# A Nanobody Against the Bacterial Protein PilT

The target was a bacterial protein annotated as twitching motility protein PilT, possibly a single domain of it. Its binding site combined two helical stretches with neighbouring loops and strands, mixing nonpolar side chains, charged groups and exposed backbone.

Target sequence: MRLLIDTHVLLWAMSGDKRLSKRAEATMLNADAVFVSAASIWEISIKSALGKLDADVKELVARMADAGFRELPVTAAHAATVRELPDIHRDPFDRMLVAQAITEPLRLLSDDDNVAKCTDLVIRV

Starting nanobody sequence: QLQLVESGGGLVQAGGSMRLSCAASRNIVLYEMGWHRQAPGKQRELVAKIGVFGIDYADSVKGRFTISRDNTKNTVYLQMNSLKVEDTAVYYCAATDLLSGEEYWGQGTQVTVSS

Co-folded model of the target and the binder:
Amino acid sequence: MRLLIDTHVLLWAMSGDKRLSKRAEATMLNADAVFVSAASIWEISIKSALGKLDADVKELVARMADAGFRELPVTAAHAATVRELPDIHRDPFDRMLVAQAITEPLRLLSDDDNVAKCTDLVIRV
Amino acid sequence: QLQLVESGGGLVQAGGSMRLSCAASRNIVLYEMGWHRQAPGKQRELVAKIGVFGIDYADSVKGRFTISRDNTKNTVYLQMNSLKVEDTAVYYCAATDLLSGEEYWGQGTQVTVSS
């Protein structure tokens, strides 16, 4: 199973946050690969620039590789797939993650109800 | 059930270089990966680690050893340069689950540095 994680799961994993559920941990440990989207890094950069998140984004990207995550770039095919998504969730970063999960394909690890409504590829955590 | 297999050890002359590999049986995301060593008559000691909190080295190897990983191969490496006789030891790969603290160990690979 190849796994894409959402931005919250990434942040919890990177900080050792106990909000990362045992199910999320077990799912990541049993996956063949765990991907982090460039869309999540972009979202974190925006929040950091706005003062809403205290993060050194370049250091975070380096630490992701050290932690065993694989980067998933955003492609034109991913962007085109966004057009086909149901109009349930308006967050452009989450919509990109769903589009990437559909296009690759990947299973998408998320605790967000609205993300789960967009595709059956979501693993709720 | 995570299995770790070390390779790359052997005999090398002082001042030489050697690269150790540790192949994991599955992905190693959320593990702190590390190299430890045990010289004859000594306790096992940490050499280097890599994980969520970055990279750290024992003082005795700083500047000579480099830990790295290839996540597409589930493999961790230890590049050892400027080797000294006191680096002679069995080198073990270790993985620690970041959330549970559970540890997994390889069988070890012998590194012998001759003068």

Every structure and every shift in binding described here came from computation, not measurement. Residues are numbered sequentially along each chain, without an antibody numbering scheme.

In the starting model, the binder's CDR1 loop lay against target residues including Met28, Leu29 and Phe69. CDR2 met the target's Met14, Asp66 and Ala67, CDR3 reached its Leu20 and Glu25, and the framework touched the stretch from Ala65 to Arg70. Each candidate was made from, and compared with, the best design so far, called the reference. All mutations were in the binder.

## CDR1 and the nonpolar surface

Val29 to Leu decreased predicted affinity. The valine had nestled against the target's Met28, Val34, Gly68 and Phe69, whereas the leucine candidate could not be placed reliably. The longer side chain may have fitted this space poorly, and valine was kept.

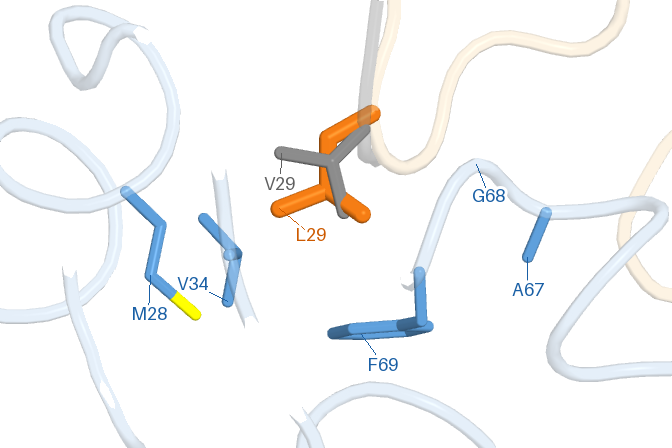
Val29 to Leu, with the old side chain gray, the new one orange, and target Met28, Val34, Gly68 and Phe69 blue. The close-ups each come from a single predicted structure, whose polar contacts are dashed; the text goes by what most predictions agree on, which may be fewer bonds.

Ile28 to Phe had a positive predicted effect, and the candidate became the reference. Both side chains only grazed target Ala67, and binder Leu99 lost its contact with target Leu20. These contacts did not explain the gain.

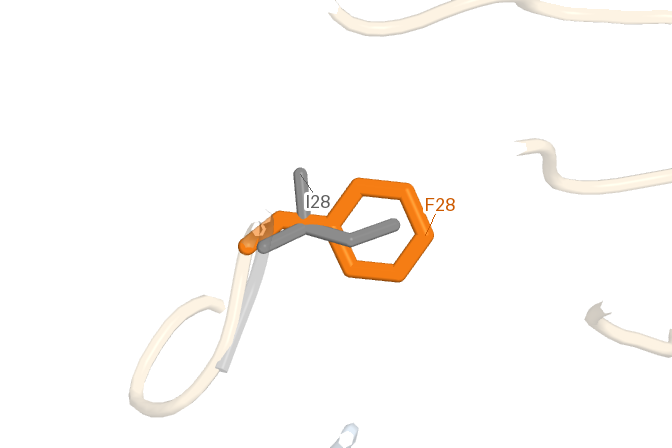
Ile28 to Phe, with no target residue near enough to be drawn.

With Leu30 to Glu, computed binding went down sharply. The leucine had sat among the target's Ala13, Leu20, Glu25, Met28 and Leu29, and no dependable complex emerged for its replacement. A carboxylate would probably be costly to bury in this largely nonpolar pocket, especially beside another glutamate.

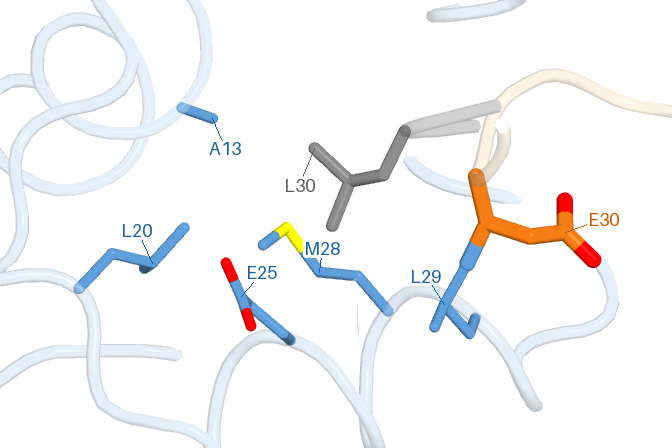
Leu30 to Glu among target Ala13, Leu20, Glu25, Met28 and Leu29.

## The CDR2 tip and the CDR3 base

Val52 to Ile gave a poorer predicted binder. Valine had rested on target Met14 and Ala67 while its backbone hydrogen-bonded to target Arg63. The candidate's position on the target was uncertain, so the loss could not be traced to a particular contact. The mutation was dropped.

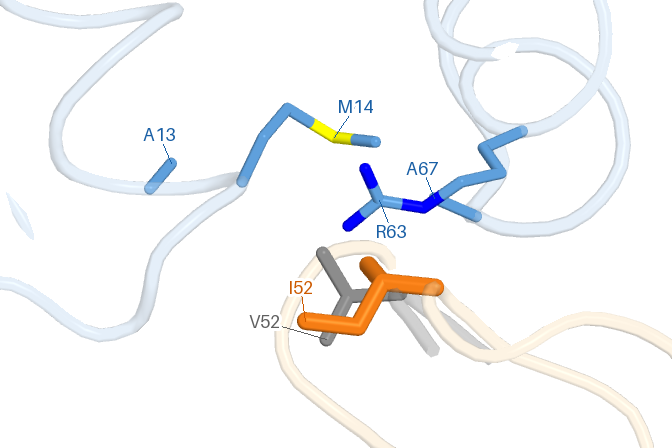
Val52 to Ile beside target Ala13, Met14, Arg63 and Ala67.

Thr96 to Val left predicted affinity about the same and was not retained. Neither residue touched the target consistently, which may be why exchanging a hydroxyl for a methyl group mattered little.

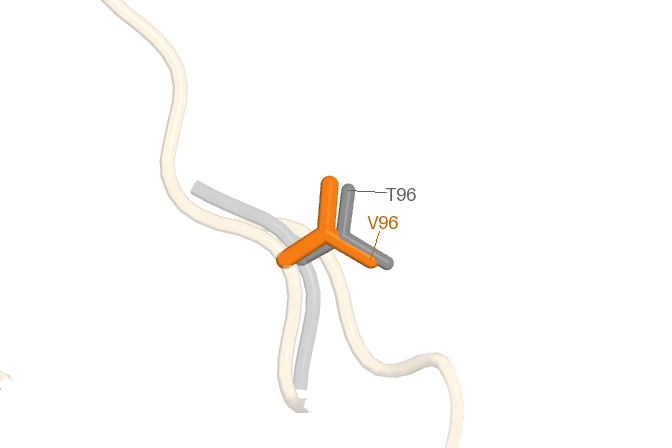
Thr96 to Val, with no target residue within drawing distance.

## The helix bearing target Glu25

Arg26 to Asn together with Leu99 to Arg increased predicted affinity, and both were carried forward. Position 26 exchanged a hydrogen bond to target Asn30 for one to the backbone of target Leu29. Leu99 had simply leaned on target Glu25, but Arg99 added a salt bridge to it, touched target Leu20 and hydrogen-bonded to that residue's backbone. Elsewhere, binder Phe28 settled onto target Ala67, and binder Arg69 moved its hydrogen bond from the backbone of target Asp66 to that of Ala65. The new charge pair was a plausible source of the gain, although this candidate alone could not separate the mutations.

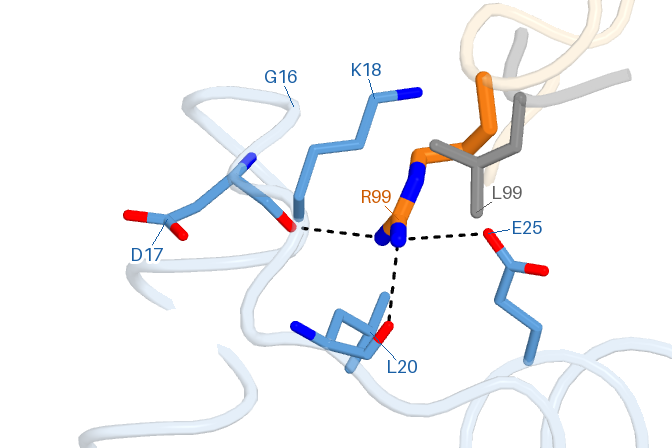
Leu99 to Arg near target Asp17, Lys18, Leu20 and Glu25.

Asp97 to Val produced a far better predicted binder, which became the reference. The aspartate had made no lasting contact, and the valine only brushed target Glu25 and Leu29, so new packing seemed too modest an explanation. In the starting model, however, Asp97 had lain close to the like charge of target Glu25. Because charges repel without touching, relief of that repulsion was a reasonable inference.

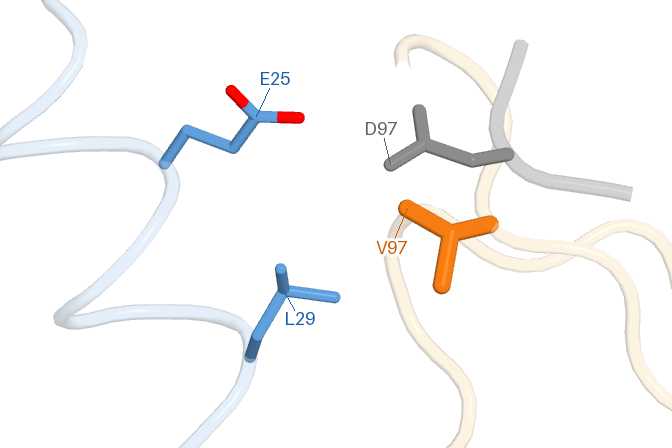
Asp97 to Val beside target Glu25 and Leu29.

## CDR2 beside target Asp66

The predicted effect of Gly51 to Met was strongly negative. Glycine had skimmed the target's Arg63, Asp66 and Ala67, while methionine found no stable partner. Binder Phe28 lost its packing against target Ala67, as did binder Ile55 against target Asp66, and CDR1 rearranged its hydrogen bonds. Methionine may have altered how the loops were seated, and glycine stayed.

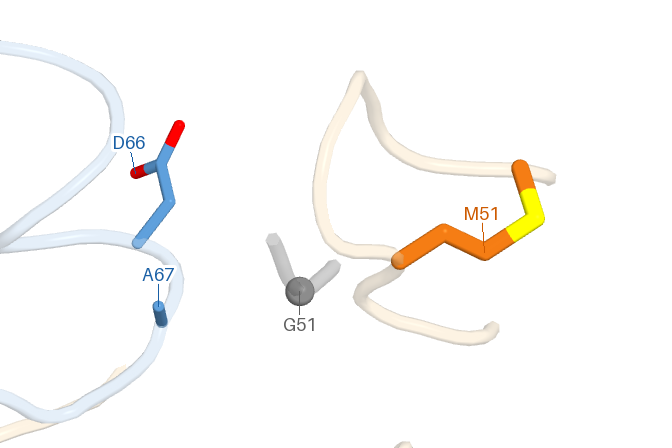
Gly51 to Met near target Asp66 and Ala67.

Ile50 to Tyr was far inferior by the score. Isoleucine had pressed against target Asp66, which the larger tyrosine hardly reached. The CDR1 hydrogen bonds shifted again, and binder Phe28 came away from target Ala67 and Gly68. The ring apparently disturbed the fit beyond its own position.

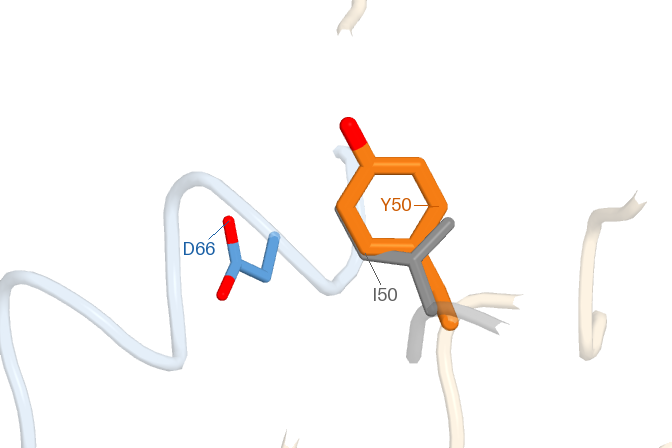
Ile50 to Tyr beside target Asp66.

## The rim from target Asp17 to Asp32

Combining Tyr31 to Met with Arg99 to Leu greatly decreased predicted affinity, and neither was kept. Methionine preserved the tyrosine's contact with target Leu29. Leu99 lay against target Leu20, Lys22 and Glu25 and bonded to the glutamate through its own backbone, but the arginine's salt bridge was gone, along with its hydrogen bonds to the backbone of target Asp17 and Leu20. Binder Phe28 also lost its packing. Removing the arginine probably contributed, though a cost at position 31 could not be excluded.

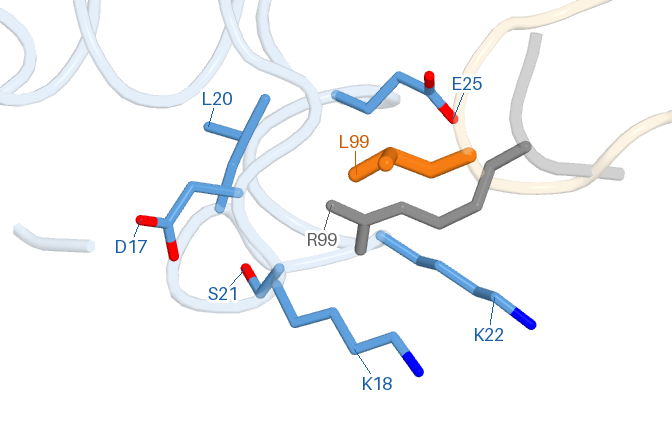
Arg99 to Leu near target Asp17, Leu20, Lys22 and Glu25.

Asn26 to Arg, a return to the starting residue, left computed binding essentially level. A hydrogen bond to the backbone of target Ala31 gave way to packing and hydrogen bonding with target Asn30. Asparagine remained in the reference, but the tie suggested that Arg99 had supplied the earlier joint gain.

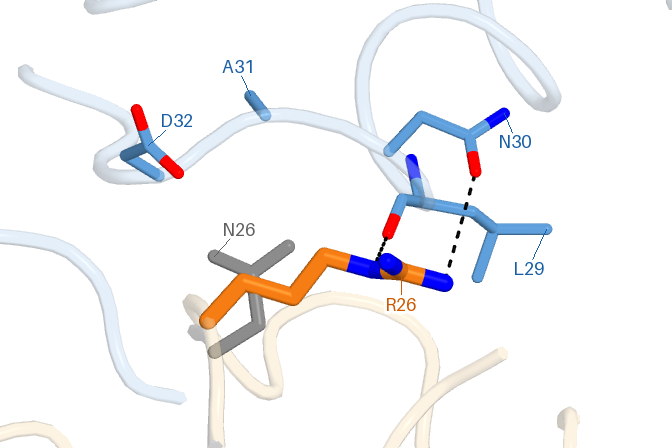
Asn26 to Arg beside target Leu29, Asn30, Ala31 and Asp32.

## The central contacts of CDR1 and CDR2

Val52 to Ile, repeated on the newer reference, had a neutral predicted effect and was not adopted. Isoleucine reproduced the valine's contacts with target Met14, Ala67 and Arg63. The extra carbon could evidently be accommodated here, so the earlier loss seemed to depend on the rest of the binder.

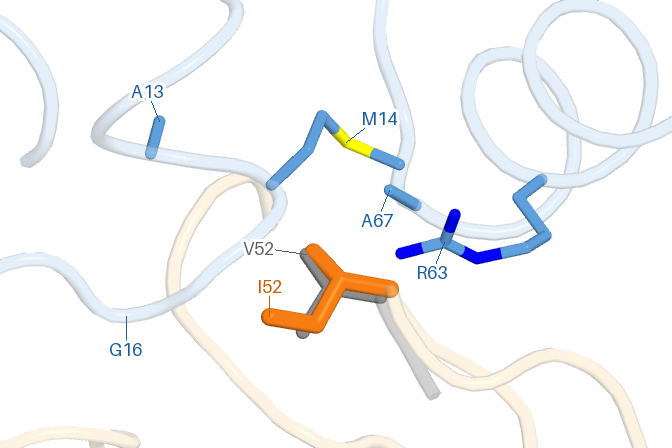
Val52 to Ile among target Met14, Gly16, Arg63 and Ala67.

Leu30 to Asp made a much poorer predicted binder. Where leucine had filled the pocket formed by target Ala13, Leu20, Glu25, Met28 and Leu29, aspartate left the binding mode unresolved. As with glutamate, the likely causes were lost nonpolar surface and a charge that prefers water.

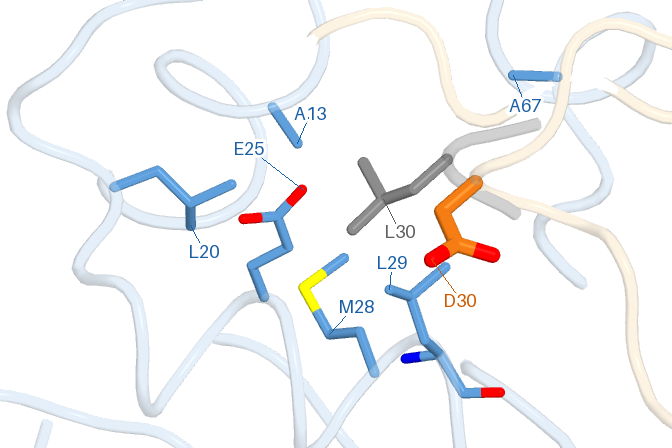
Leu30 to Asp, laid onto the reference's pose, with target Ala13, Leu20, Glu25, Met28 and Leu29.

When Val29 to Trp was paired with Leu30 to Lys, computed binding fell steeply. Valine had contacted target Val34, Gly68 and Phe69, and leucine had occupied the adjoining pocket, but the candidate yielded no trustworthy arrangement. The bulk of the indole, the charge of the lysine or both could have been responsible.

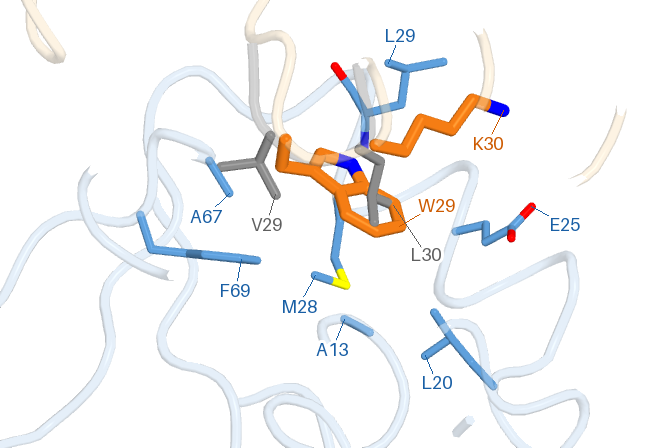
Val29 to Trp and Leu30 to Lys, with target Leu20, Glu25, Met28, Leu29 and Phe69.

Gly51 to Val caused a large decrease in predicted affinity. The glycine's faint contacts with target Arg63, Asp66 and Ala67 were not maintained. Binder Phe28 parted from target Ala67, and binder Leu30 from target Leu20. Like methionine, valine appeared to unsettle neighbouring contacts while offering none of its own.

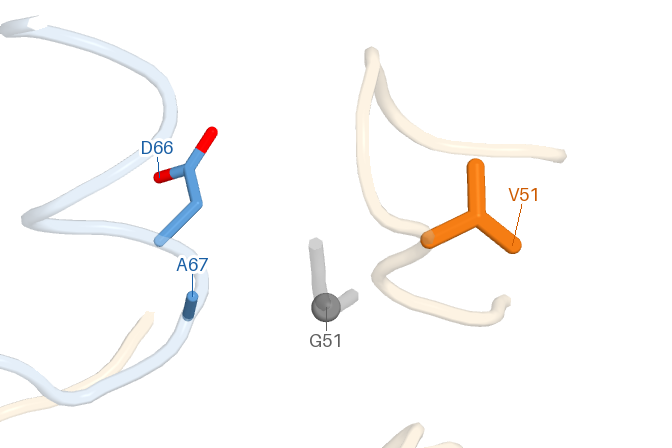
Gly51 to Val near target Asp66 and Ala67.

Val29 to Leu, tried again in this background, was markedly inferior by the score. Leucine retained the contacts with target Val34, Gly68 and Phe69 and added Met28. However, binder Phe28 lifted off target Ala67 and Gly68, and binder Asn26 lost its bond to target Ala31. The larger residue seemed to gain local contact by displacing its own loop.

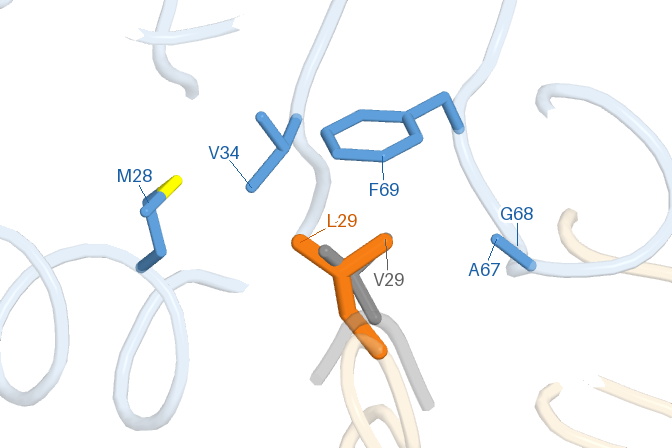
Val29 to Leu among target Met28, Val34, Ala67, Gly68 and Phe69.

For Val29 to Tyr, the predicted effect was heavily negative. No convincing complex replaced the valine's fit against target Val34, Gly68 and Phe69. Every larger residue tried here had accompanied a loss, which pointed to a tight limit on size. The reference remained unchanged.

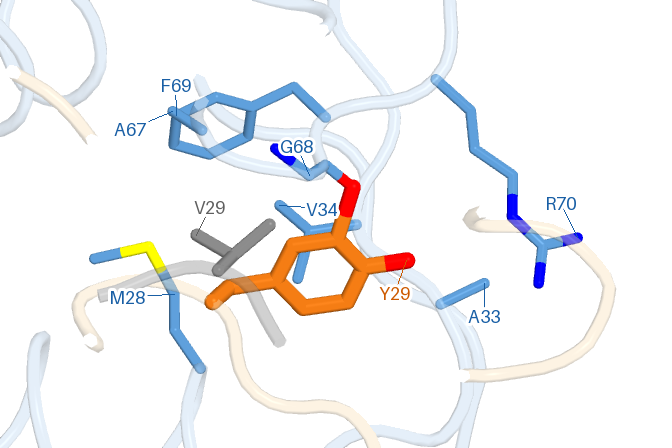
Val29 to Tyr with target Met28, Val34, Gly68, Phe69 and Arg70.

## The periphery of the three loops

Val97 to Gln scarcely changed predicted affinity, and valine was retained. Glutamine made fuller contact with target Leu29, which valine had only brushed, while binder Leu30 lost touch with target Leu20. That a polar amide served as well as a nonpolar group supported the idea that removing the aspartate's charge was what had mattered.

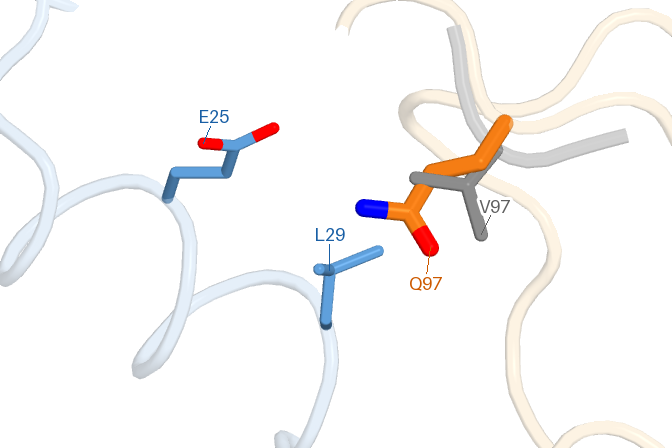
Val97 to Gln beside target Glu25 and Leu29.

Asn26 to Arg with Gly51 to Tyr was comparable by the score and was not taken forward. Arginine lay against target Asn30 and Ala31, replacing the asparagine's hydrogen bond to the latter. Tyrosine lightly touched target Asp66 and Ala67, much as glycine had. Binder Ile55 left target Asp66, but binder Phe53 gained contact with target Ser15, and hydrogen bonds formed to target Asp32 and Arg70. Position 51 could therefore accept a large side chain, at least alongside Arg26. The contacts did not establish why tyrosine differed from methionine and valine.

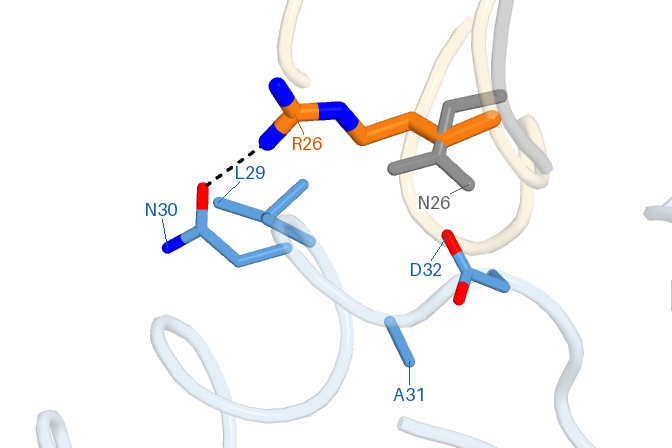
Asn26 to Arg near target Leu29, Asn30, Ala31 and Asp32.

## The whole interface

The best design overall carried Arg26 to Asn, Ile28 to Phe, Asp97 to Val and Leu99 to Arg. It was a far better predicted binder than the starting nanobody, and its interface was modelled with confidence.

Final sequence: QLQLVESGGGLVQAGGSMRLSCAASNNFVLYEMGWHRQAPGKQRELVAKIGVFGIDYADSVKGRFTISRDNTKNTVYLQMNSLKVEDTAVYYCAATVLRSGEEYWGQGTQVTVSS

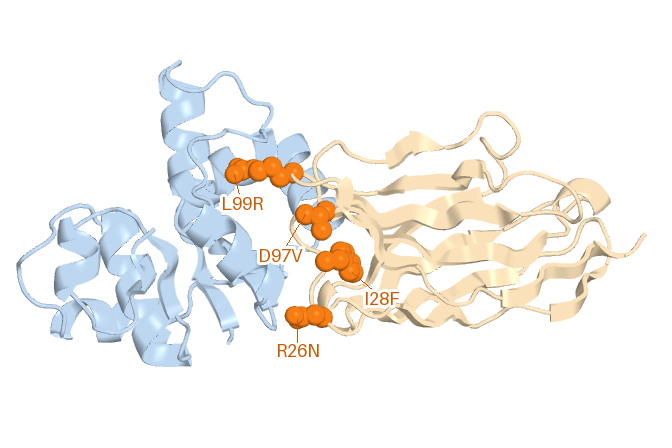
The final complex, with the target pale blue, the binder pale orange and the side chains that differ from the start as orange spheres.

The predictions favored a closely fitted nonpolar centre in CDR1: a small valine at position 29 against target Val34, Gly68 and Phe69, and leucine at 30 in the pocket around target Met28. Phenylalanine was preferred to isoleucine at 28 and eventually rested on target Ala67 and Gly68. In CDR2, Ile50 suited target Asp66, no replacement improved on Gly51, and valine was the more dependable choice at 52. Framework residues Arg69, Asn71 and Thr72 also engaged the target but were never varied.

Around target Glu25, the predictions favored complementary charge, with arginine at binder position 99 and an uncharged residue at 97. Position 26 accepted asparagine or arginine, and 96 threonine or valine. The changes to avoid, judged by predicted affinity, were a charge at 30, an acid at 97, extra bulk at 29, tyrosine at 50, methionine or valine at 51, and the joint replacement of Tyr31 and Arg99 by methionine and leucine.